# Minibinder variants against a Streptomyces SUKH-3 domain protein

The target is a SUKH-3 domain containing protein from Streptomyces.

Target sequence: MRSAMNPEVSREEILQWLSTNGWSPGRDIADKAREFIDDAVADSVAEGFPVVPSESAERFVRTYGLLQLRHPGDPDEKLVTNPTGGYEGDFEEIAELAQEIGKSLFRVGYDLPEGGIFALAEDGCFYYIHHTGASYIGADEYEAFGNWLRGNFQSI

Starting binder sequence: SEERAADARRGVFRKIAKFAIERFTEEEAEEVLKVVRKKARKIKTAEEMEEVYEDVVRYYYEEVKPLR

Folding the sequences together gives this model.
């Protein structure tokens, strides 16, 4: 049990949190998602660490993308579900983890103010790449969102 | 445990980030955190991260605040 501040986060709490921050059931920003995914790929090529979006990453961005998901317990923290943006060097960090774990990774967001990378593997697993170390955070988006909200990360 | 050690380092980084957004302008914080992020990649203990925090605090009070 890592975080003493946050109790277990239920699926209902996650859905309410998402809805408070601009998400709704059936959300699909297909054209915008494609634009931002293509921009992220172009940025990765320009930085020398090309990424390829998986079907999982495309589904995530269509459903949850382009939101600023504010942390309910900390007004300074938010998860930005934008595959573009982030910080210089992020694609290199993504490439390093991808090589270490033997999986293709695609950025589906980052948090502020810390700049941790929210990365999605082709198999649907989520990873959190922080400048102090990388972690596994879930087998699906509900587990990943919940663990991000609780600060519950499994170091790799 | 290794997870607890990693959590501690991340916690100190979070403290640095919060100090920076609270005290610096957006542009200043971006530059400071750029440096801190690079240092954090090479740091292995929470104590080393805490030293970085103290350096950031000192930088603010000695170099930034007096110009305000």
């Amino acid at each position: 049990m890592r975080s003493a501040m946050n109790p277990e986060v239920s699926r209902e709490e996650i859905l309410q949190w998402l809805s408070t921050n601009g998400w709704s059931p059936g959300r699909d920003i297909a054209d915008k998602a494609r634009e931002f995914i293509d921009d992220a790929v172009a940025d990765s090529v320009a930085e020398g660490f090309p990424v390829v979006p998986s079907e999982s990453a495309e589904r995530f961005v269509r459903t949850y993308g382009l939101l600023q998901l504010r942390h309910p317990g900390d007004p300074d923290e938010k998860l930005v579900t934008n595959p573009t943006g982030g910080y210089e060097g992020d694609f290199e960090e993504i490439a390093e983890l991808a090589q270490e774990i033997g999986k293709s990774l695609f950025r589906v967001g980052y948090d502020l103010p810390e700049g941790g990378i929210f990365a999605l593997a082709e198999d649907g697993c989520f990873y959190y790449i922080h400048h102090t170390g990388a972690s596994y955070i879930g087998a699906d988006e509900y587990e990943a969102f919940g663990n991000w909200l609780r600060g519950n990360f499994q170091s790799i | 445990s290794e997870e607890r050690a990693a959590d501690a380092r991340r916690g100190v980084f979070r403290k640095i980030a919060k100090f920076a957004i609270e005290r610096f302008t957006e542009e200043e914080a971006e530059e400071v955190l750029k440096v801190v992020r690079k240092k954090a990649r090479k740091i292995k203990t929470a104590e080393e991260m805490e030293e970085v925090y103290e350096d950031v605090v000192r930088y603010y009070y000695e170099e930034v605040k007096p110009l305000r």

All structures and binding changes here are computed predictions, not laboratory measurements.

## Trial 1: A6Q

Within the binder, the A6Q replacement increases predicted affinity over the starting design. A6, in helix 1, only grazes target S155. Glutamine reaches further, hydrogen bonding to the backbone of target G133 and A134 and to S135 and S155, while resting against G133. Its amide can both donate and accept hydrogen bonds, which probably suits this polar patch. The A6Q variant becomes the current lead.

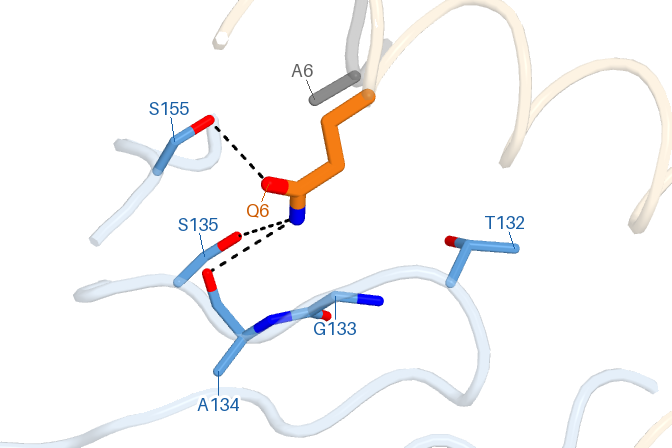
A6Q with target T132, G133, A134, S135 and S155, showing the old side chain in gray, the new one in orange and target residues in blue. These views use one predicted model apiece and draw its polar contacts as dashes; the text counts only contacts that most of the models share.

## Trial 2: K18Y

There is reason to expect that K18Y makes binding weaker than in the current lead. K18, in helix 1, forms salt bridges with target loop residues D74 and D76. Tyrosine hydrogen bonds to D74 and lies against D74 and P113, but has no charge to offer this acidic loop. That loss seems to outweigh a new salt bridge between binder R10 and target E114, and K18 stays.

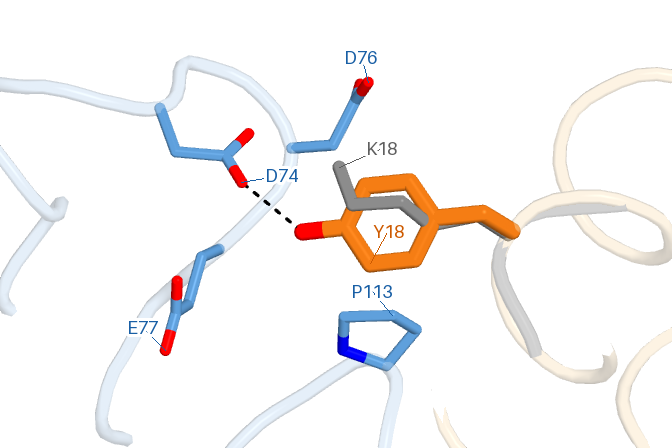
K18Y beside target D74, D76, E77 and P113.

## Trial 3: Q6R+R9M+A40R

Q6R+R9M+A40R is classified as strongly affinity-reducing in the prediction. In the current lead, Q6 bonds to the target patch around S135, R9 in helix 1 hydrogen bonds to the backbone of target T132, and A40 in helix 2 sits against target H131. The variant cannot be placed reliably, so its contacts are unknown. Lost hydrogen bonds or crowding at position 40 could contribute, but no single replacement can be blamed and none is kept.

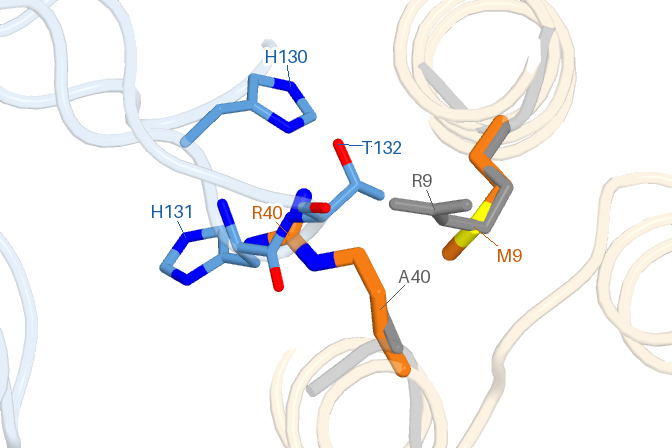
A40R and R9M, overlaid on the earlier design's pose, near target H130, H131 and T132.

## Trial 4: F13S+K18N+E30F

With F13S+K18N+E30F in place, the target is predicted to be engaged far worse than by the current lead. F13, in helix 1, nestles against target E114, H130, H131 and T132, and K18 pairs with the acidic loop, while E30 in helix 2 only brushes target Y87. No dependable binding arrangement emerges for the variant. Removing an aromatic ring and a positive charge together is a plausible cause, and the set is dropped.

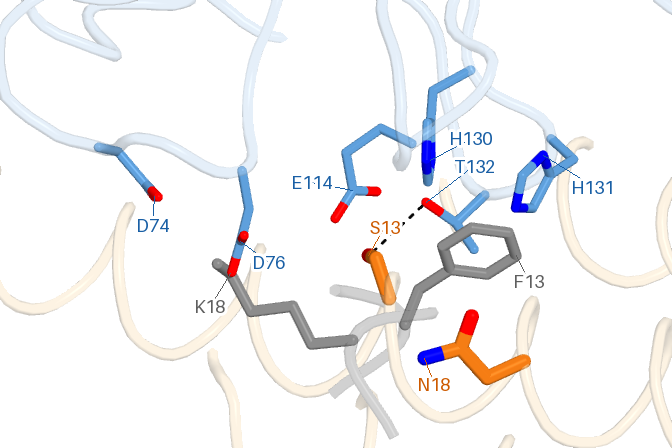
F13S and K18N with target D74, D76, E114, H130, H131 and T132.

## Trial 5: K18N

With K18N alone, the binder is expected to rank far below the current lead. Its position on the target becomes uncertain even though F13 is intact. Asparagine is short and neutral, so it cannot reproduce lysine's salt bridges to target D74 and D76. Together with K18Y, this suggests that the loop favors a positive charge on a long side chain. K18 is retained.

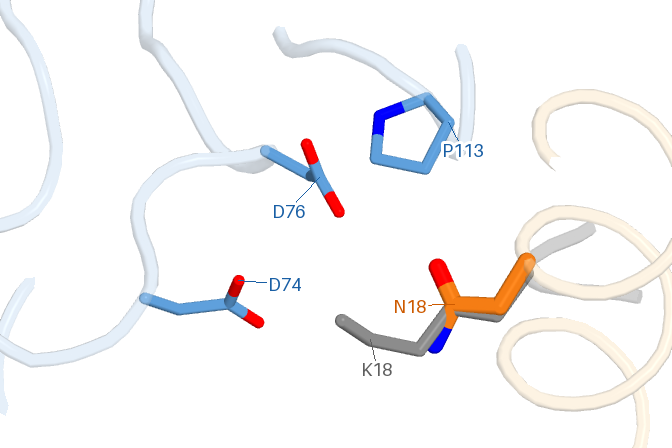
K18N near target D74, D76 and P113.

## Trial 6: R9E+K18H+R41K

In this model, R9E+K18H+R41K appears to leave the binder much worse at binding the target. In the current lead, R9 bonds to target T132, K18 pairs with target D74 and D76, and R41 in helix 2 leans on target E93. The variant has no trustworthy pose from which to read contacts. Histidine is mostly uncharged at neutral pH, so K18H may repeat the earlier charge loss, although the other replacements could also matter. The current lead stands.

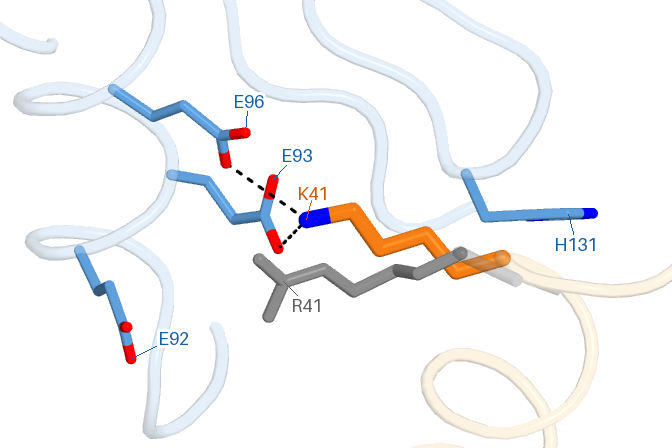
R41K with target E92, E93, E96 and H131.

## Trial 7: F13R

The F13R replacement greatly decreases the binder's predicted affinity. It removes the ring that lies against target E114, H130, H131 and T132, and no convincing bound structure results. Arginine might seem a partner for E114, but this surface probably prefers a compact, nonpolar ring to a flexible, charged chain. F13 stays.

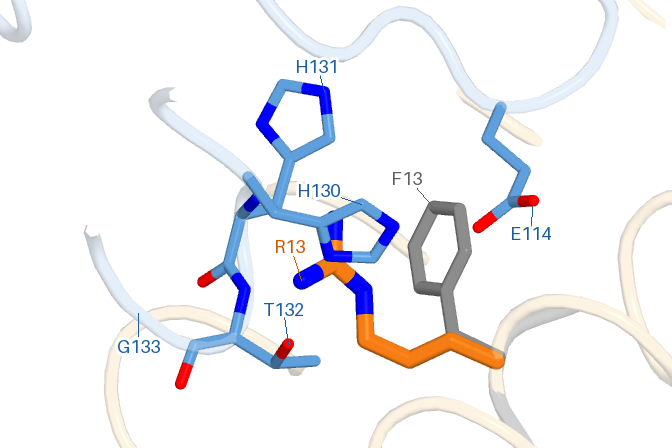
F13R, overlaid on the earlier design's pose, among target E114, H130, H131, T132 and G133.

## Trial 8: F13N+A17M+L33F

F13N+A17M+L33F is expected to make binding much weaker. In the current lead, A17 in helix 1 rests on target P113, which L33 in helix 2 just skims. The variant's placement is unresolved. Asparagine gives up F13's aromatic packing, and the larger methionine and phenylalanine may crowd P113, but these effects cannot be separated. None of the replacements is carried forward.

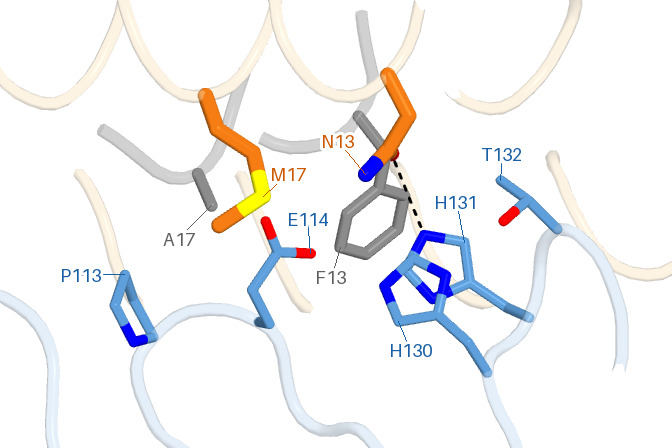
F13N and A17M with target P113, E114, H130, H131 and T132.

## Trial 9: R37K

The computed classification for R37K is roughly affinity-neutral. R37, in helix 2, lies along target Y87 and H131 and hydrogen bonds to Y87. Lysine keeps the packing without the hydrogen bond, suggesting that the bond adds little and either long, basic side chain serves. With no clear gain, the current lead keeps R37.

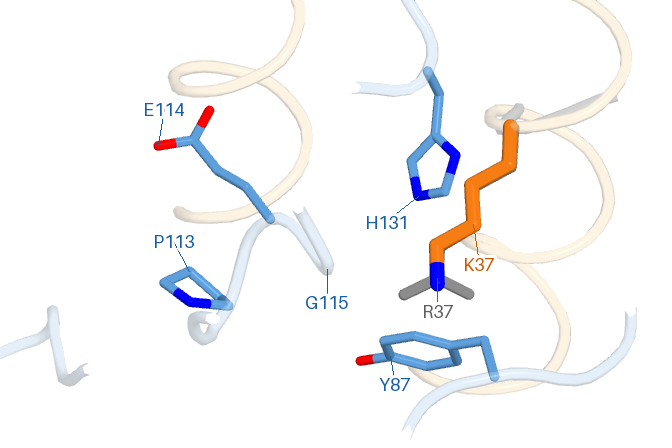
R37K beside target Y87, P113, E114, G115 and H131.

## Trial 10: Q6L+F13Y+K18Y

With Q6L+F13Y+K18Y in place, modelled engagement of the target is far poorer than with the current lead, and the new contacts cannot be assigned. Leucine lacks the amide that Q6 uses around target S135, tyrosine at 13 adds a hydroxyl to the ring beside target H130 and H131, and K18Y removes the charge facing the acidic loop. K18Y alone costs less in trial 2, so one or both of the others probably add to the damage. The set is discarded.

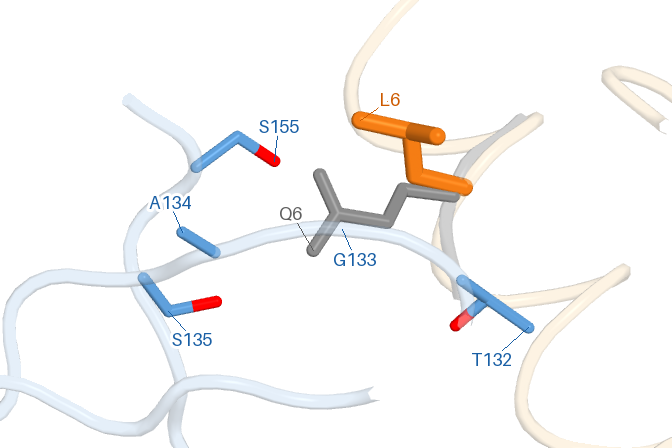
Q6L, overlaid on the earlier design's pose, with target T132, G133, A134, S135 and S155.

## Trial 11: E22H

With E22H, the binder is predicted to rank far above the current lead. E22, in helix 1, holds a negative charge close to target D76. Histidine instead hydrogen bonds to D76 and sits against it, so the gain likely comes from turning repulsion into a favorable contact. It comes even though binder Q6 loses its hydrogen bonds to target G133 and S155, and binder R14 loses a salt bridge to target E114. A6Q+E22H becomes the current lead.

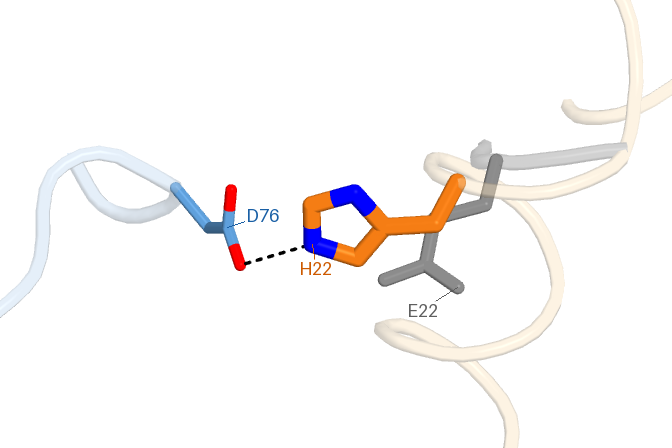
E22H next to target D76.

## Trial 12: K18Y

In the model, K18Y on the new lead appears to leave the binder far worse at binding the target. The salt bridges to target D74 and D76 are again forfeited, and this time no reliable pose is found. Binder H22 apparently cannot stand in for the lysine's charge, although it contacts the same loop. K18 remains.

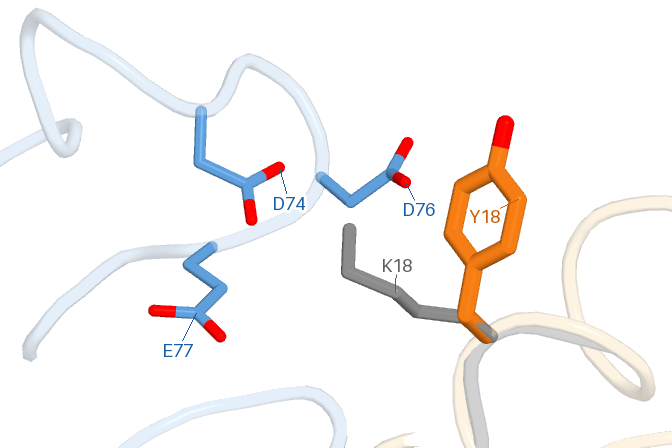
K18Y, overlaid on the earlier design's pose, near target D74, D76 and E77.

## Trial 13: Q6N

Within the binder, Q6N decreases computed affinity for the target. In the current lead, Q6 hydrogen bonds to target S135 and the A134 backbone and touches G133 and S155. Asparagine makes only a hydrogen bond to S155. It carries the same amide on a chain one carbon shorter, so reach to the target strand seems to matter as well as polarity. Q6 is kept.

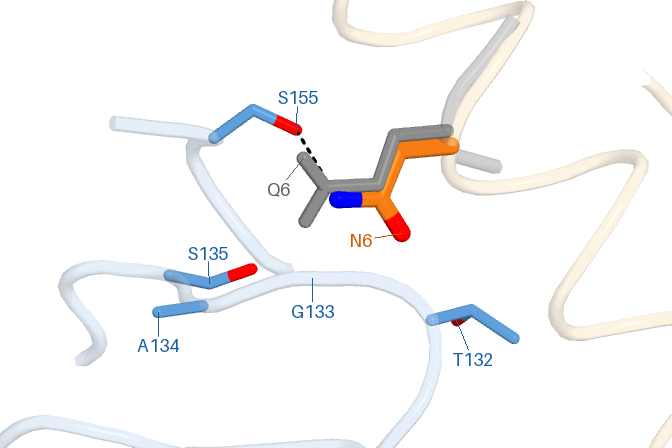
Q6N with target T132, G133, A134, S135 and S155.

## Trial 14: R9H

There is reason to expect that R9H makes binding much weaker. Histidine still touches target T132 but lacks arginine's hydrogen bond to its backbone. Nearby, binder Q6 trades its bond to the target A134 backbone for one to S155. The shorter side chain may therefore loosen the hold on this whole stretch of backbone, and R9 stays.

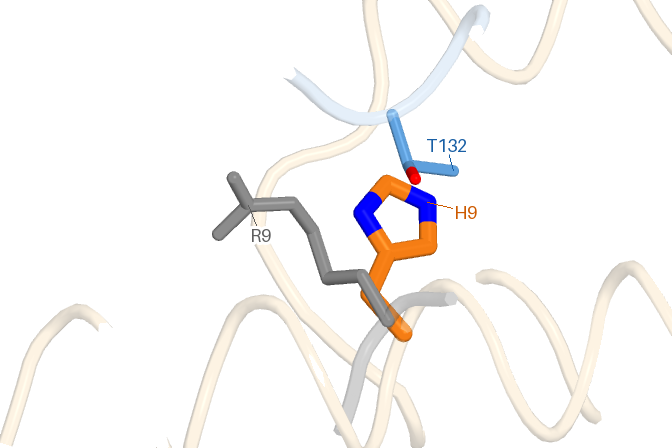
R9H beside target T132.

## Trial 15: E3Q+I21V+K65A

With E3Q+I21V+K65A in place, the target is predicted to be engaged better than by the current lead. E3, in helix 1, simply rests on target S155, whereas Q3 hydrogen bonds to the backbone of F153 and S155 and to the S155 side chain, and lies against Q154. Further along that helix, V21 keeps isoleucine's contact with target P113 but not with D76. Position 65, in helix 3, has no lasting target contact before or after. Binder R37 also loses a hydrogen bond to the target P113 backbone.

The new Q3 bonds are the most plausible source of the gain, though no variant isolates them. All three replacements enter the current lead.

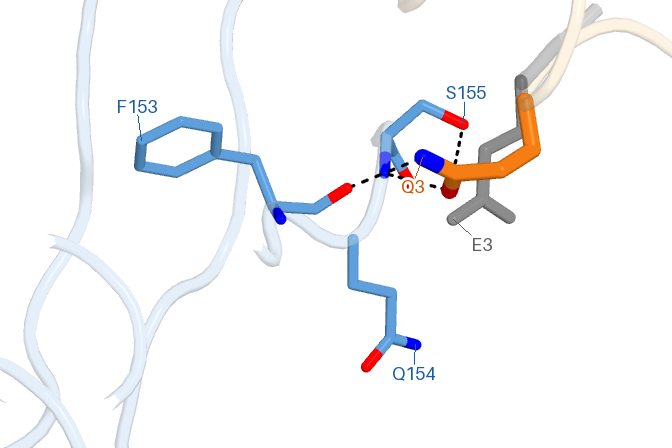
E3Q with target F153, Q154 and S155.

## Trial 16: E2D+Q6F+R9V

With E2D+Q6F+R9V, the binder is expected to rank below the current lead. Position 2, in helix 1, hardly reaches target S155 in either form. F6 lies against target G133, F153 and S155 but gives up glutamine's hydrogen bonds, and V9 touches target T132 without bonding to its backbone. Binder R10 gains a salt bridge to target E114, while binder Q3 loses its packing with target Q154, and binder A40 and R41 lose theirs with target H131. Nonpolar contact seems a poor exchange for the hydrogen bonds, although the individual effects are not separated. The set is not kept.

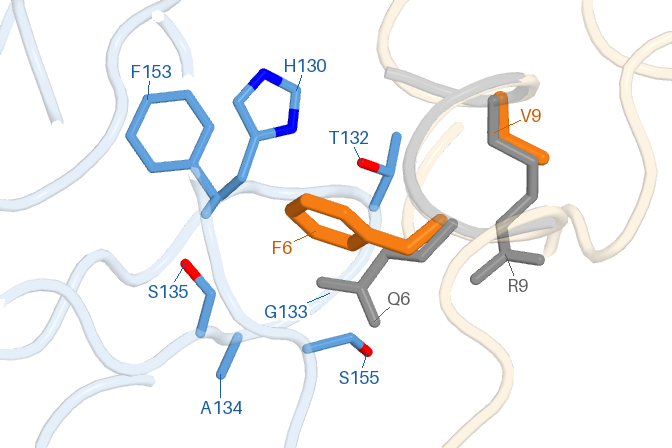
Q6F and R9V with target H130, T132, G133, A134, S135, F153 and S155.

## The best design and what the target favors

The best design is the trial 15 variant, E3Q+A6Q+I21V+E22H+K65A relative to the start. It is predicted to bind far better than the starting design, and its interface is modelled with confidence.

Final binder sequence: SEQRAQDARRGVFRKIAKFAVHRFTEEEAEEVLKVVRKKARKIKTAEEMEEVYEDVVRYYYEEVAPLR

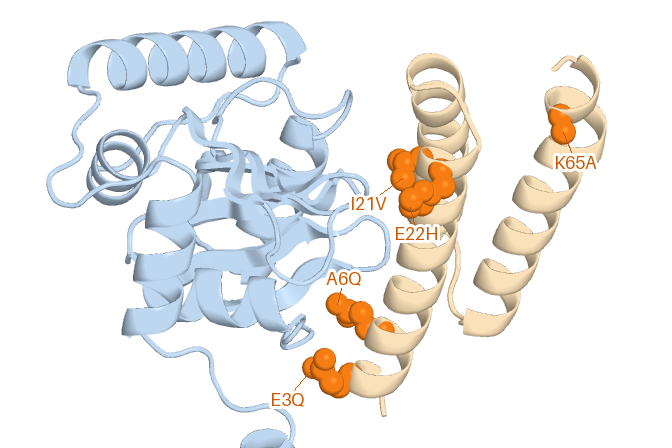
The whole final complex, with the target in pale blue, the binder in pale orange and side chains that differ from the start as orange spheres.

The predictions favor an interface carried mainly by binder helix 1. Its early positions suit long hydrogen-bonding side chains that reach the target backbone: glutamine at 6, arginine at 9 and probably glutamine at 3. In the middle, phenylalanine at 13 covers target E114 and H130 to T132, while binder R10 meets target H130 and F153, and the small nonpolar A17 and V21 meet target P113. The target's acidic loop of D74, D76 and E77 is matched by arginine at 14, lysine at 18 and histidine at 22. Helix 2 adds salt bridges from K34 and R41 to target E88 and E93, and accepts arginine or lysine at 37.

The predictions disfavor a negative charge at binder position 22, a neutral residue at 18, arginine in place of the ring at 13, and side chains at 6 or 9 that cannot hydrogen bond to the target backbone.